Shaping a minibinder for an acyl-CoA thioester hydrolase

The target is an acyl-CoA thioester hydrolase from Alphaproteobacteria. Its site is a helix and the following loop, Asp129 to Ala142, plus nearby Arg50. All structures and binding effects here are computed, and none has been measured.

Target sequence: MARSDFKFHVTKRVRYAEIDAQRVVFNSRYLEYFDIGITEYWRAAGVYDRWPDHSSPEFHVARAEVDYKVPILLDEEIDICVRASRVGKSSMTFLFELHGAGKDDLRASGQLINVHVAEAQGAPAPVPDEFLFLFEAFEARALRA

Starting binder, 88 residues: SEKKKLEKEFQKKVKKLTKKYKEAKEGKNSPFLGLAIFLDDDDDTFIAVLYTPSGLERVETDDEEELKKAAKKMAEKFEKEIEEIEKQ

Predicted starting complex, target first:
Amino acid sequence: MARSDFKFHVTKRVRYAEIDAQRVVFNSRYLEYFDIGITEYWRAAGVYDRWPDHSSPEFHVARAEVDYKVPILLDEEIDICVRASRVGKSSMTFLFELHGAGKDDLRASGQLINVHVAEAQGAPAPVPDEFLFLFEAFEARALRA
Amino acid sequence: SEKKKLEKEFQKKVKKLTKKYKEAKEGKNSPFLGLAIFLDDDDDTFIAVLYTPSGLERVETDDEEELKKAAKKMAEKFEKEIEEIEKQ
């Protein structure tokens, strides 16, 4: 997996509140960065246009993984790179890389495994084909395993 | 490859139609339309997908002639839906 595998990123500046006692980004903030990235990735793929007013299919994070490689410092700008990787029956996997902005400068990598749930019942349910369409079109790649 | 050249040819057409759709829906409360045609790198299979108010249509094929037929029908259907939006 390399930065060139990602078609999408969000740039953000690291703020004072994100730094721990060692003057580096605190480990839990990386999951917040993934959430920022995935939110804007869904927007770029057209999810919020298709499902306005927060009506999109509901997903819950079932697994989160982060590999911490190089610390991120206060006031740095970082690129949060995001892509859909695979779709299972009820789950979608999103891959992430964090880089110094505009650089091939890997600071962290990771993934989120999200499980689709039926709104009425909260039980796992198959990922809707309409939702899958948006990401297959964005990535120009089949995502079903 | 020949499949990659065909993919690029269709993606140019899809890009043109998608632009026409976005222009047609500007300022209107119109239905979502989608058209995507690509070559899956994992198995060299063409995938064509059309989303319209009538539902989702999907064709998977390794046959260039089957792809051309499906893509032509889907593009015509997509364009017809654009024309309905333009009448609004």
């Amino acid at each position: 997996m390399a930065r060139s595998d990602f078609k999408f990123h969000v740039t953000k500046r690291v703020r004072y509140a994100e730094i721990d006692a060692q003057r580096v980004v605190f480990n839990s903030r990386y999951l917040e960065y993934f959430d920022i990235g995935i939110t804007e990735y869904w927007r770029a793929a057209g999810v919020y246009d298709r499902w306005p007013d927060h009506s999109s299919p509901e997903f819950h994070v079932a697994r989160a993984e982060v590999d911490y490689k190089v610390p991120i410092l206060l006031d740095e700008e970082i690129d949060i790179c995001v892509r859909a990787s695979r779709v299972g029956k009820s789950s979608m996997t999103f891959l992430f890389e964090l880089h110094g902005a505009g650089k091939d400068d890997l600071r962290a990598s990771g993934q989120l495994i999200n499980v689709h749930v039926a709104e009425a019942q909260g039980a796992p349910a198959p990922v809707p084909d309409e939702f899958l369409f948006l990401f297959e079109a964005f990535e120009a790649r089949a995502l079903r395993a | 490859s020949e499949k990659k050249k065909l993919e690029k040819e269709f993606q140019k057409k899809v890009k043109k139609l998608t632009k026409k759709y976005k222009e047609a829906k500007e300022g209107k409360n119109s239905p979502f339309l989608g058209l995507a045609i690509f070559l899956d790198d994992d198995d060299d299979t063409f995938i064509a997908v059309l989303y319209t108010p009538s539902g989702l249509e999907r064709v998977e094929t390794d046959d260039e002639e089957e792809l051309k037929k499906a893509a032509k029908k889907m593009a015509e259907k997509f364009e017809k839906e654009i024309e309905e939006i333009e009448k609004q």

The binder meets the site with three strands and a loop. Each mutant is compared with the baseline, the best design so far.

What does D40Y do to the binder? It is expected to reduce affinity. Asp40, on the first strand, only grazes the target's Ala142, and with tyrosine the model finds no reliable binding arrangement. A large ring may fit poorly at this polar edge.

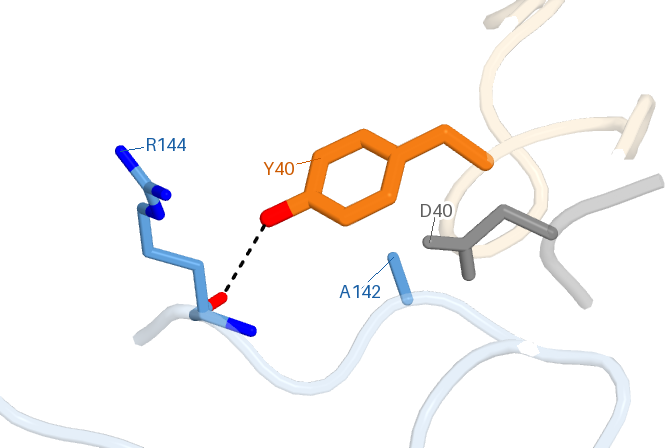
D40Y near the target's Ala142 and Arg144, with the old side chain gray, the new one orange and target residues blue. Here and below, any dashes link polar atoms that lie close in one sampled model; the text goes by what most predictions agree on, which may be fewer bonds.

How does A36V fare? The mutant is expected to be a weaker binder. Ala36, also on the first strand, lies against the target's Phe133 and Ala137. With valine the placement becomes uncertain, perhaps because a branched side chain holds the strand away from the helix.

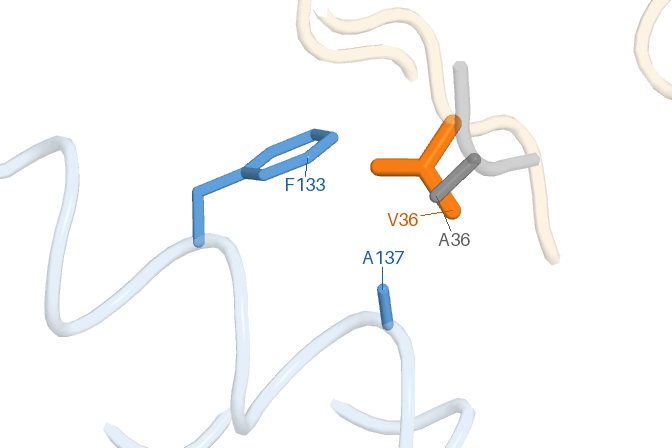
A36V beside the target's Phe133 and Ala137.

And L39Y? It is predicted to be tolerated, with no real gain, so the baseline stays. Leucine and tyrosine at this first-strand position both merely brush the target's Ala140, suggesting that the side chain contributes little to the interface.

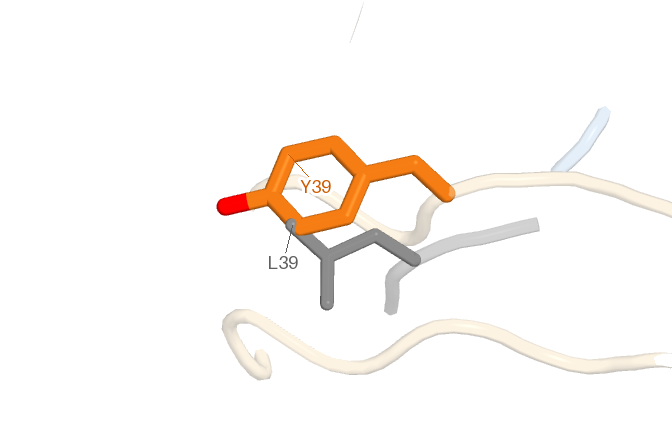
L39Y, with no target residue close enough to draw.

What happens with L56F and R58H on the third strand? The pair is computed to be unfavorable. Leu56 rests against the target's Asp129, and Arg58 forms a salt bridge with its Glu136. The mutant has no dependable docking. Histidine, shorter and mostly uncharged, would replace that bridge poorly, though phenylalanine may share the blame.

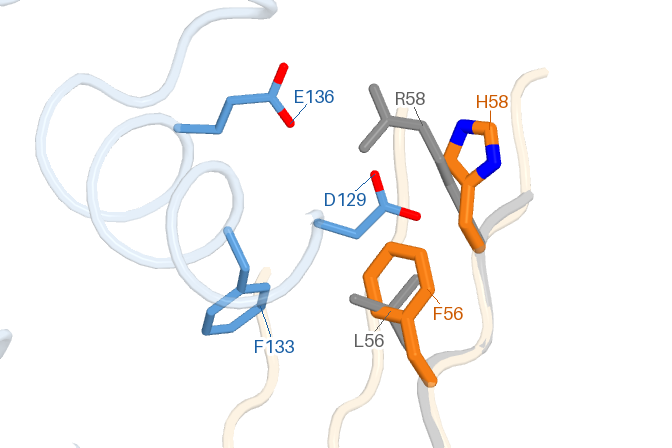
L56F and R58H, laid onto the earlier pose, with the target's Asp129, Phe133 and Glu136.

What about F32W with L35M? This mutant is less likely to bind, by the model. The binder's loop residue Phe32 nestles against the target's Arg50, Phe133 and Leu134, while Leu35 on the first strand just reaches Phe133. No trustworthy complex emerges, and the two effects cannot be separated.

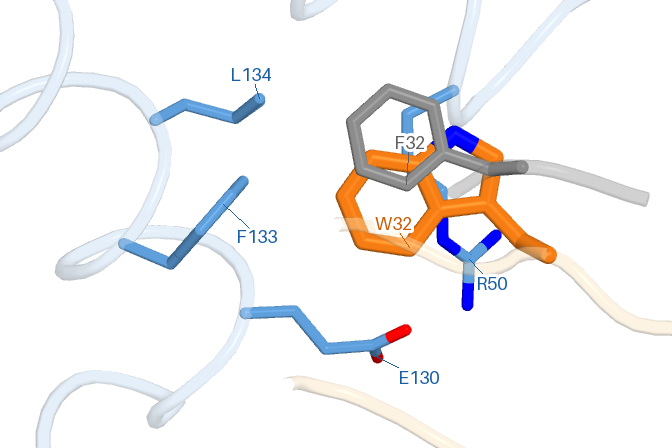
F32W with the target's Arg50, Glu130, Phe133 and Leu134.

How does F32Y do by itself? It is predicted to be damaging. The contacts of Phe32 give way to an uncertain placement. Tyrosine adds only a hydroxyl, which may be poorly accommodated near the target's greasy Phe133 and Leu134.

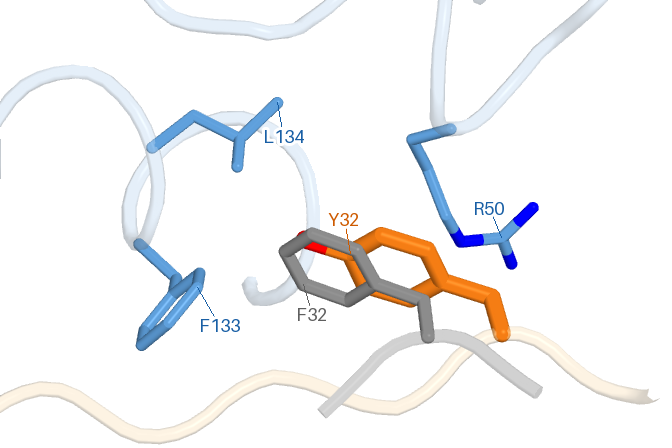
F32Y facing the target's Arg50, Phe133 and Leu134.

What follows from Q11N and R58P? Together they are expected to reduce affinity. Gln11, in the binder's first helix, hardly meets the target's Ala140, whereas Arg58 pairs with Glu136. The model cannot settle on a complex. Proline is the likelier cause, since it removes the charge and tends to disrupt strands.

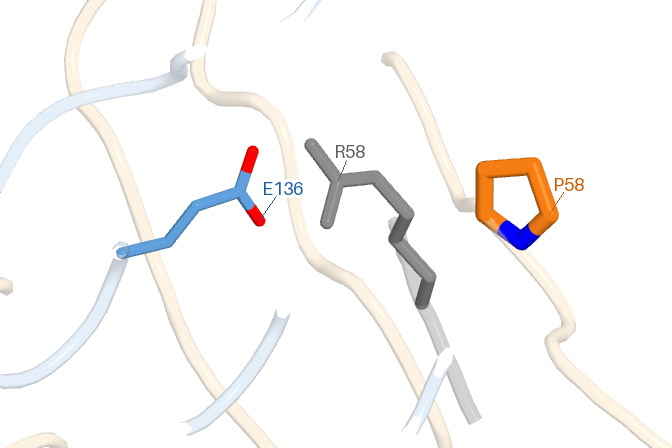
R58P opposite the target's Glu136.

How do L35N and Y51R work out? The model makes this mutant less likely to bind and cannot place it reliably. Tyr51, on the second strand, hydrogen-bonds to the target's Arg50 and Glu130 and leans on the latter. Arginine would lose the ring and bring like charge near Arg50, while asparagine at 35 could unsettle the binder's fold.

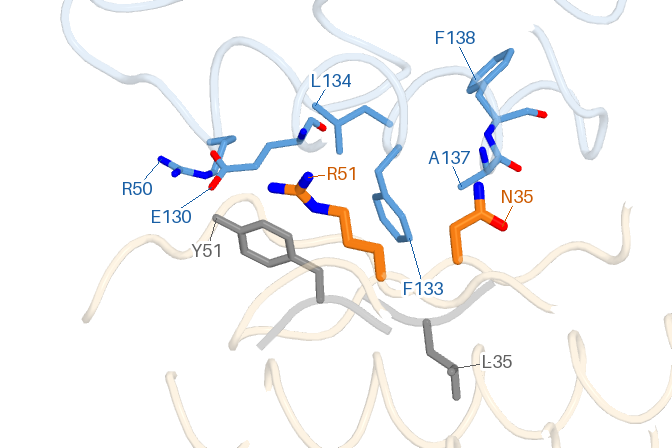
Y51R and L35N, laid onto the earlier pose, near the target's Arg50, Glu130, Phe133 and Leu134.

What comes of D40M with L56W? A weaker binder is expected. Asp40 skims the target's Ala142 and Leu56 touches its Asp129, but the mutant's position is unresolved. Losing the acid or crowding in a bulky ring could each be responsible.

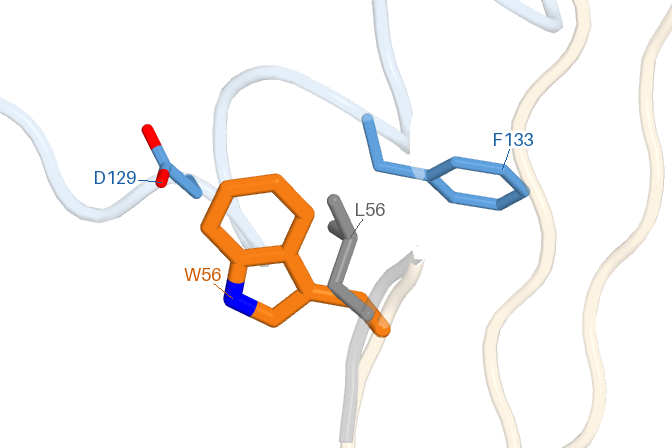
L56W, laid onto the earlier pose, beside the target's Asp129 and Phe133.

What is the effect of F38I? It is computed to be unfavorable. Phe38, on the first strand, covers the target's Glu136, Ala140 and Arg141, where helix turns into loop. Isoleucine yields no convincing complex, probably because it cannot span that surface as a flat ring does.

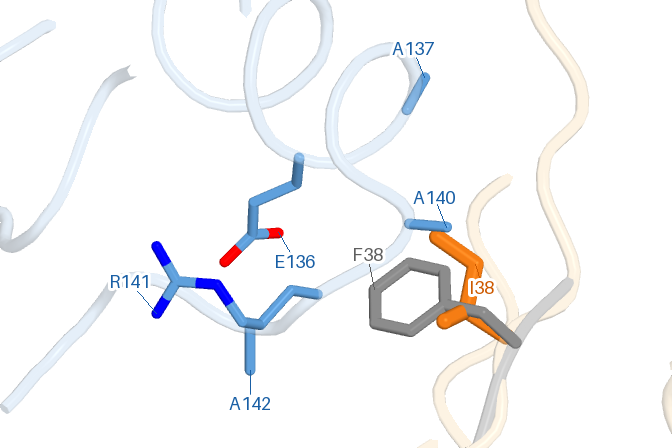
F38I, laid onto the earlier pose, near the target's Glu136, Ala137, Ala140 and Arg141.

And F32L together with F38Y? The combination is predicted to be damaging. Both phenylalanines press on the target in the baseline, and the mutant's docking is doubtful. Leucine offers less surface to the target's Phe133 and Leu134, and tyrosine adds a hydroxyl near its loop; either might matter.

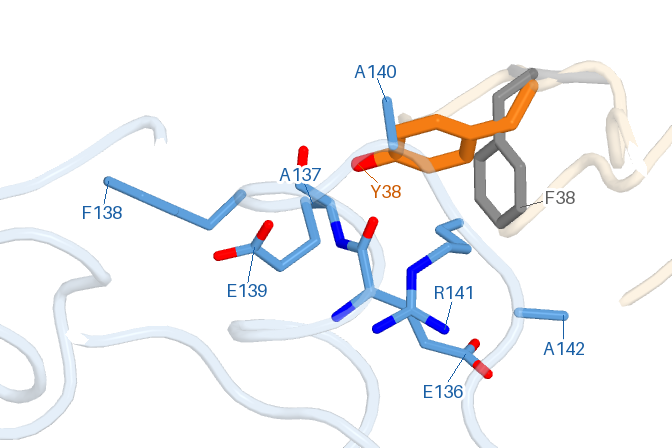
F38Y, laid onto the earlier pose, along the target's Glu136 to Ala142.

What do G34Y and V49M bring? They are expected to enhance affinity, and this mutant becomes the baseline. On the second strand, Val49 touched only the target's Phe133, while the longer, flexible methionine also reaches Glu136 and Ala137. On the first strand, Gly34 grazed Phe133, and tyrosine instead lies on Leu134.

The interface shifts too. The binder's Asp41 gains a backbone hydrogen bond to the target's Ala140, Phe38 gains Ala137, and Phe32 trades Phe133 for Asp49, while Ala36 loses its contacts. Neither change can be credited alone.

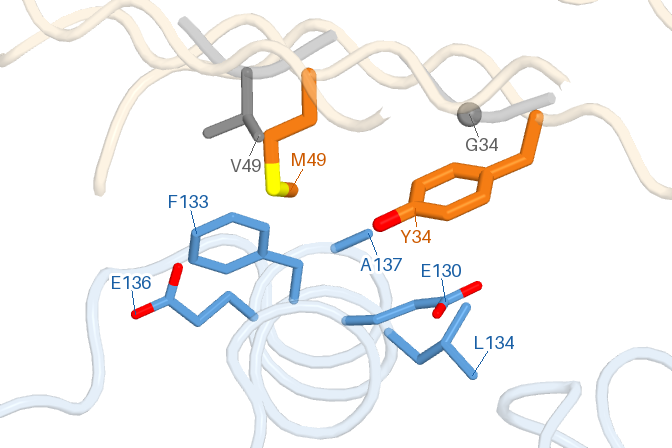
V49M and G34Y with the target's Phe133, Leu134, Glu136 and Ala137.

What happens when Y34G is combined with D41S and D42E? The mutant is expected to be a much stronger binder and is the new baseline, retaining Met49. In the binder's loop, Asp42 scarcely reached the target's Arg141, but glutamate, one carbon longer, lies against it and forms a salt bridge. Ser41 gives up aspartate's bridge to the target's Lys7 but keeps the backbone bond to Ala140.

Restoring Gly34 drops that position's Leu134 contact, while the binder's Phe32 and Ala36 return to the target's Phe133. The new bridge and closer seating plausibly both help.

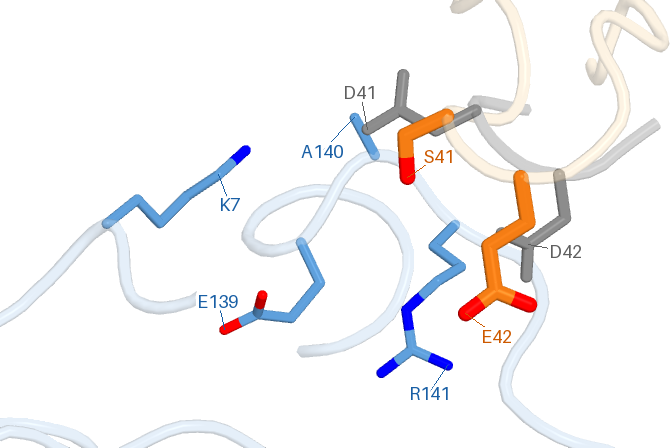
D41S and D42E with the target's Lys7, Ala140 and Arg141.

What does S30A do? It is predicted to be advantageous and joins the baseline. Neither serine nor alanine at this binder loop position touches the target consistently, so contacts do not explain the gain.

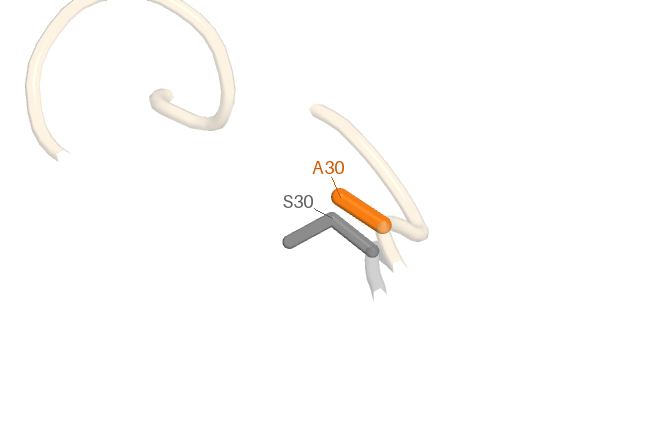
S30A, with no target residue near enough to show.

How do A36S and Y51W fare? They are computed to be strongly unfavorable. Serine still touches the target's Phe133, and tryptophan keeps tyrosine's contacts with Asp129, Glu130 and Phe133. However, the hydrogen bond from position 51 to Glu130 disappears, and the binder's Phe32 leaves Phe133. Those losses may explain the drop, as might polar serine against a nonpolar ring.

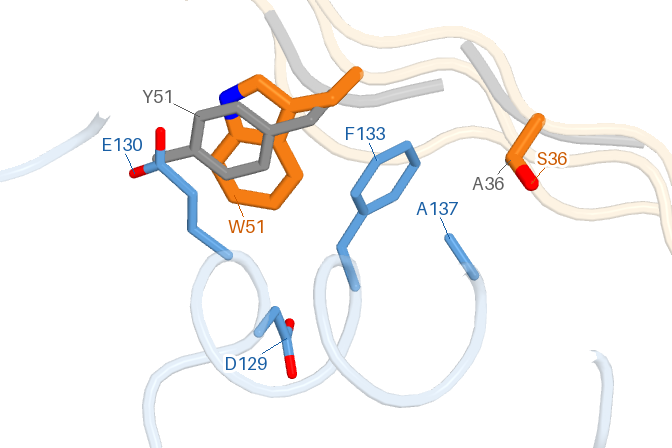
Y51W and A36S with the target's Asp129, Glu130, Phe133 and Ala137.

What about F38R and M49F? This mutant is far less likely to bind, by the model, and has no credible placement. Between them, Phe38 and Met49 covered the target's Phe133, Glu136, Ala137, Ala140 and Arg141. Arginine may be repelled by Arg141, and a rigid ring may not follow the helix as methionine does.

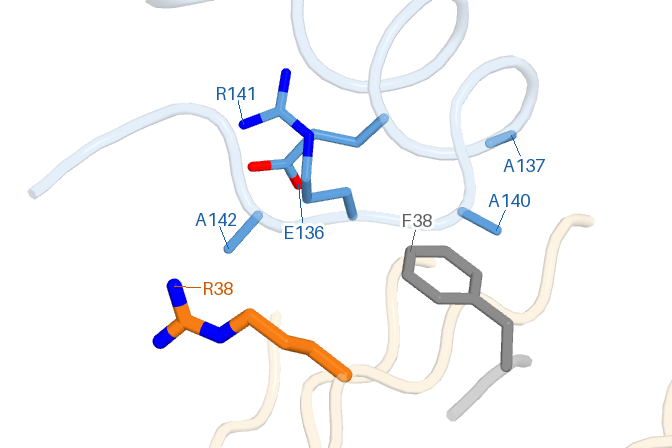
F38R, laid onto the earlier pose, near the target's Glu136, Ala137, Ala140 and Arg141.

What results from N29K with F32W? The pair is expected to enhance affinity and is kept. Loop position 29 has no lasting target contact before or after. Tryptophan meets the same target residues as phenylalanine, Arg50, Glu130, Phe133 and Leu134, possibly covering them more fully. Its share of the gain is unknown, and the earlier loss with F32W may reflect L35M or the different baseline.

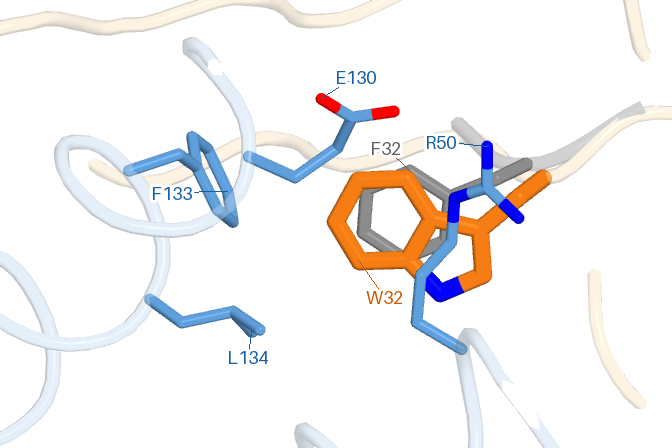
F32W against the target's Arg50, Glu130, Phe133 and Leu134.

That mutant is the best design overall. It carries N29K, S30A, F32W, D41S, D42E and V49M, has a confidently modelled interface, and is predicted to be a much stronger binder than the start.

Final binder: SEKKKLEKEFQKKVKKLTKKYKEAKEGKKAPWLGLAIFLDSEDDTFIAMLYTPSGLERVETDDEEELKKAAKKMAEKFEKEIEEIEKQ

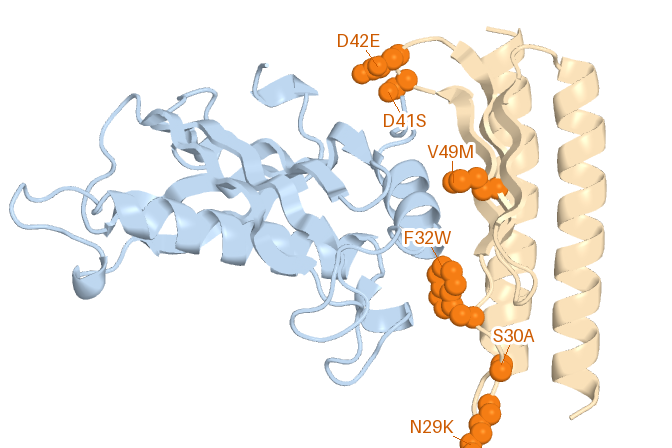
The final complex, with the target pale blue, the binder pale orange and side chains that differ from the start as orange spheres.

What, then, does this target want? The predictions favor nonpolar cover around its Phe133: tryptophan or phenylalanine at binder position 32, small alanine at 36, flexible methionine at 49 and leucine at 56. Phe38 extends that cover to the target's loop, and Ile47 rests on its Ala142.

Around this center, they favor matched polar partners: the binder's Tyr51 for the target's Glu130, Arg58 for Glu136, Glu42 for Arg141, and Asp40 and Ser41 for the backbone of Ala142 and Ala140.

The single changes argue against tyrosine at 32 or 40, valine at 36 and isoleucine at 38. Replacing Tyr51, Leu56 or Arg58, or putting arginine at 38 or phenylalanine at 49, is also predicted to hurt, though that evidence comes only from combined changes.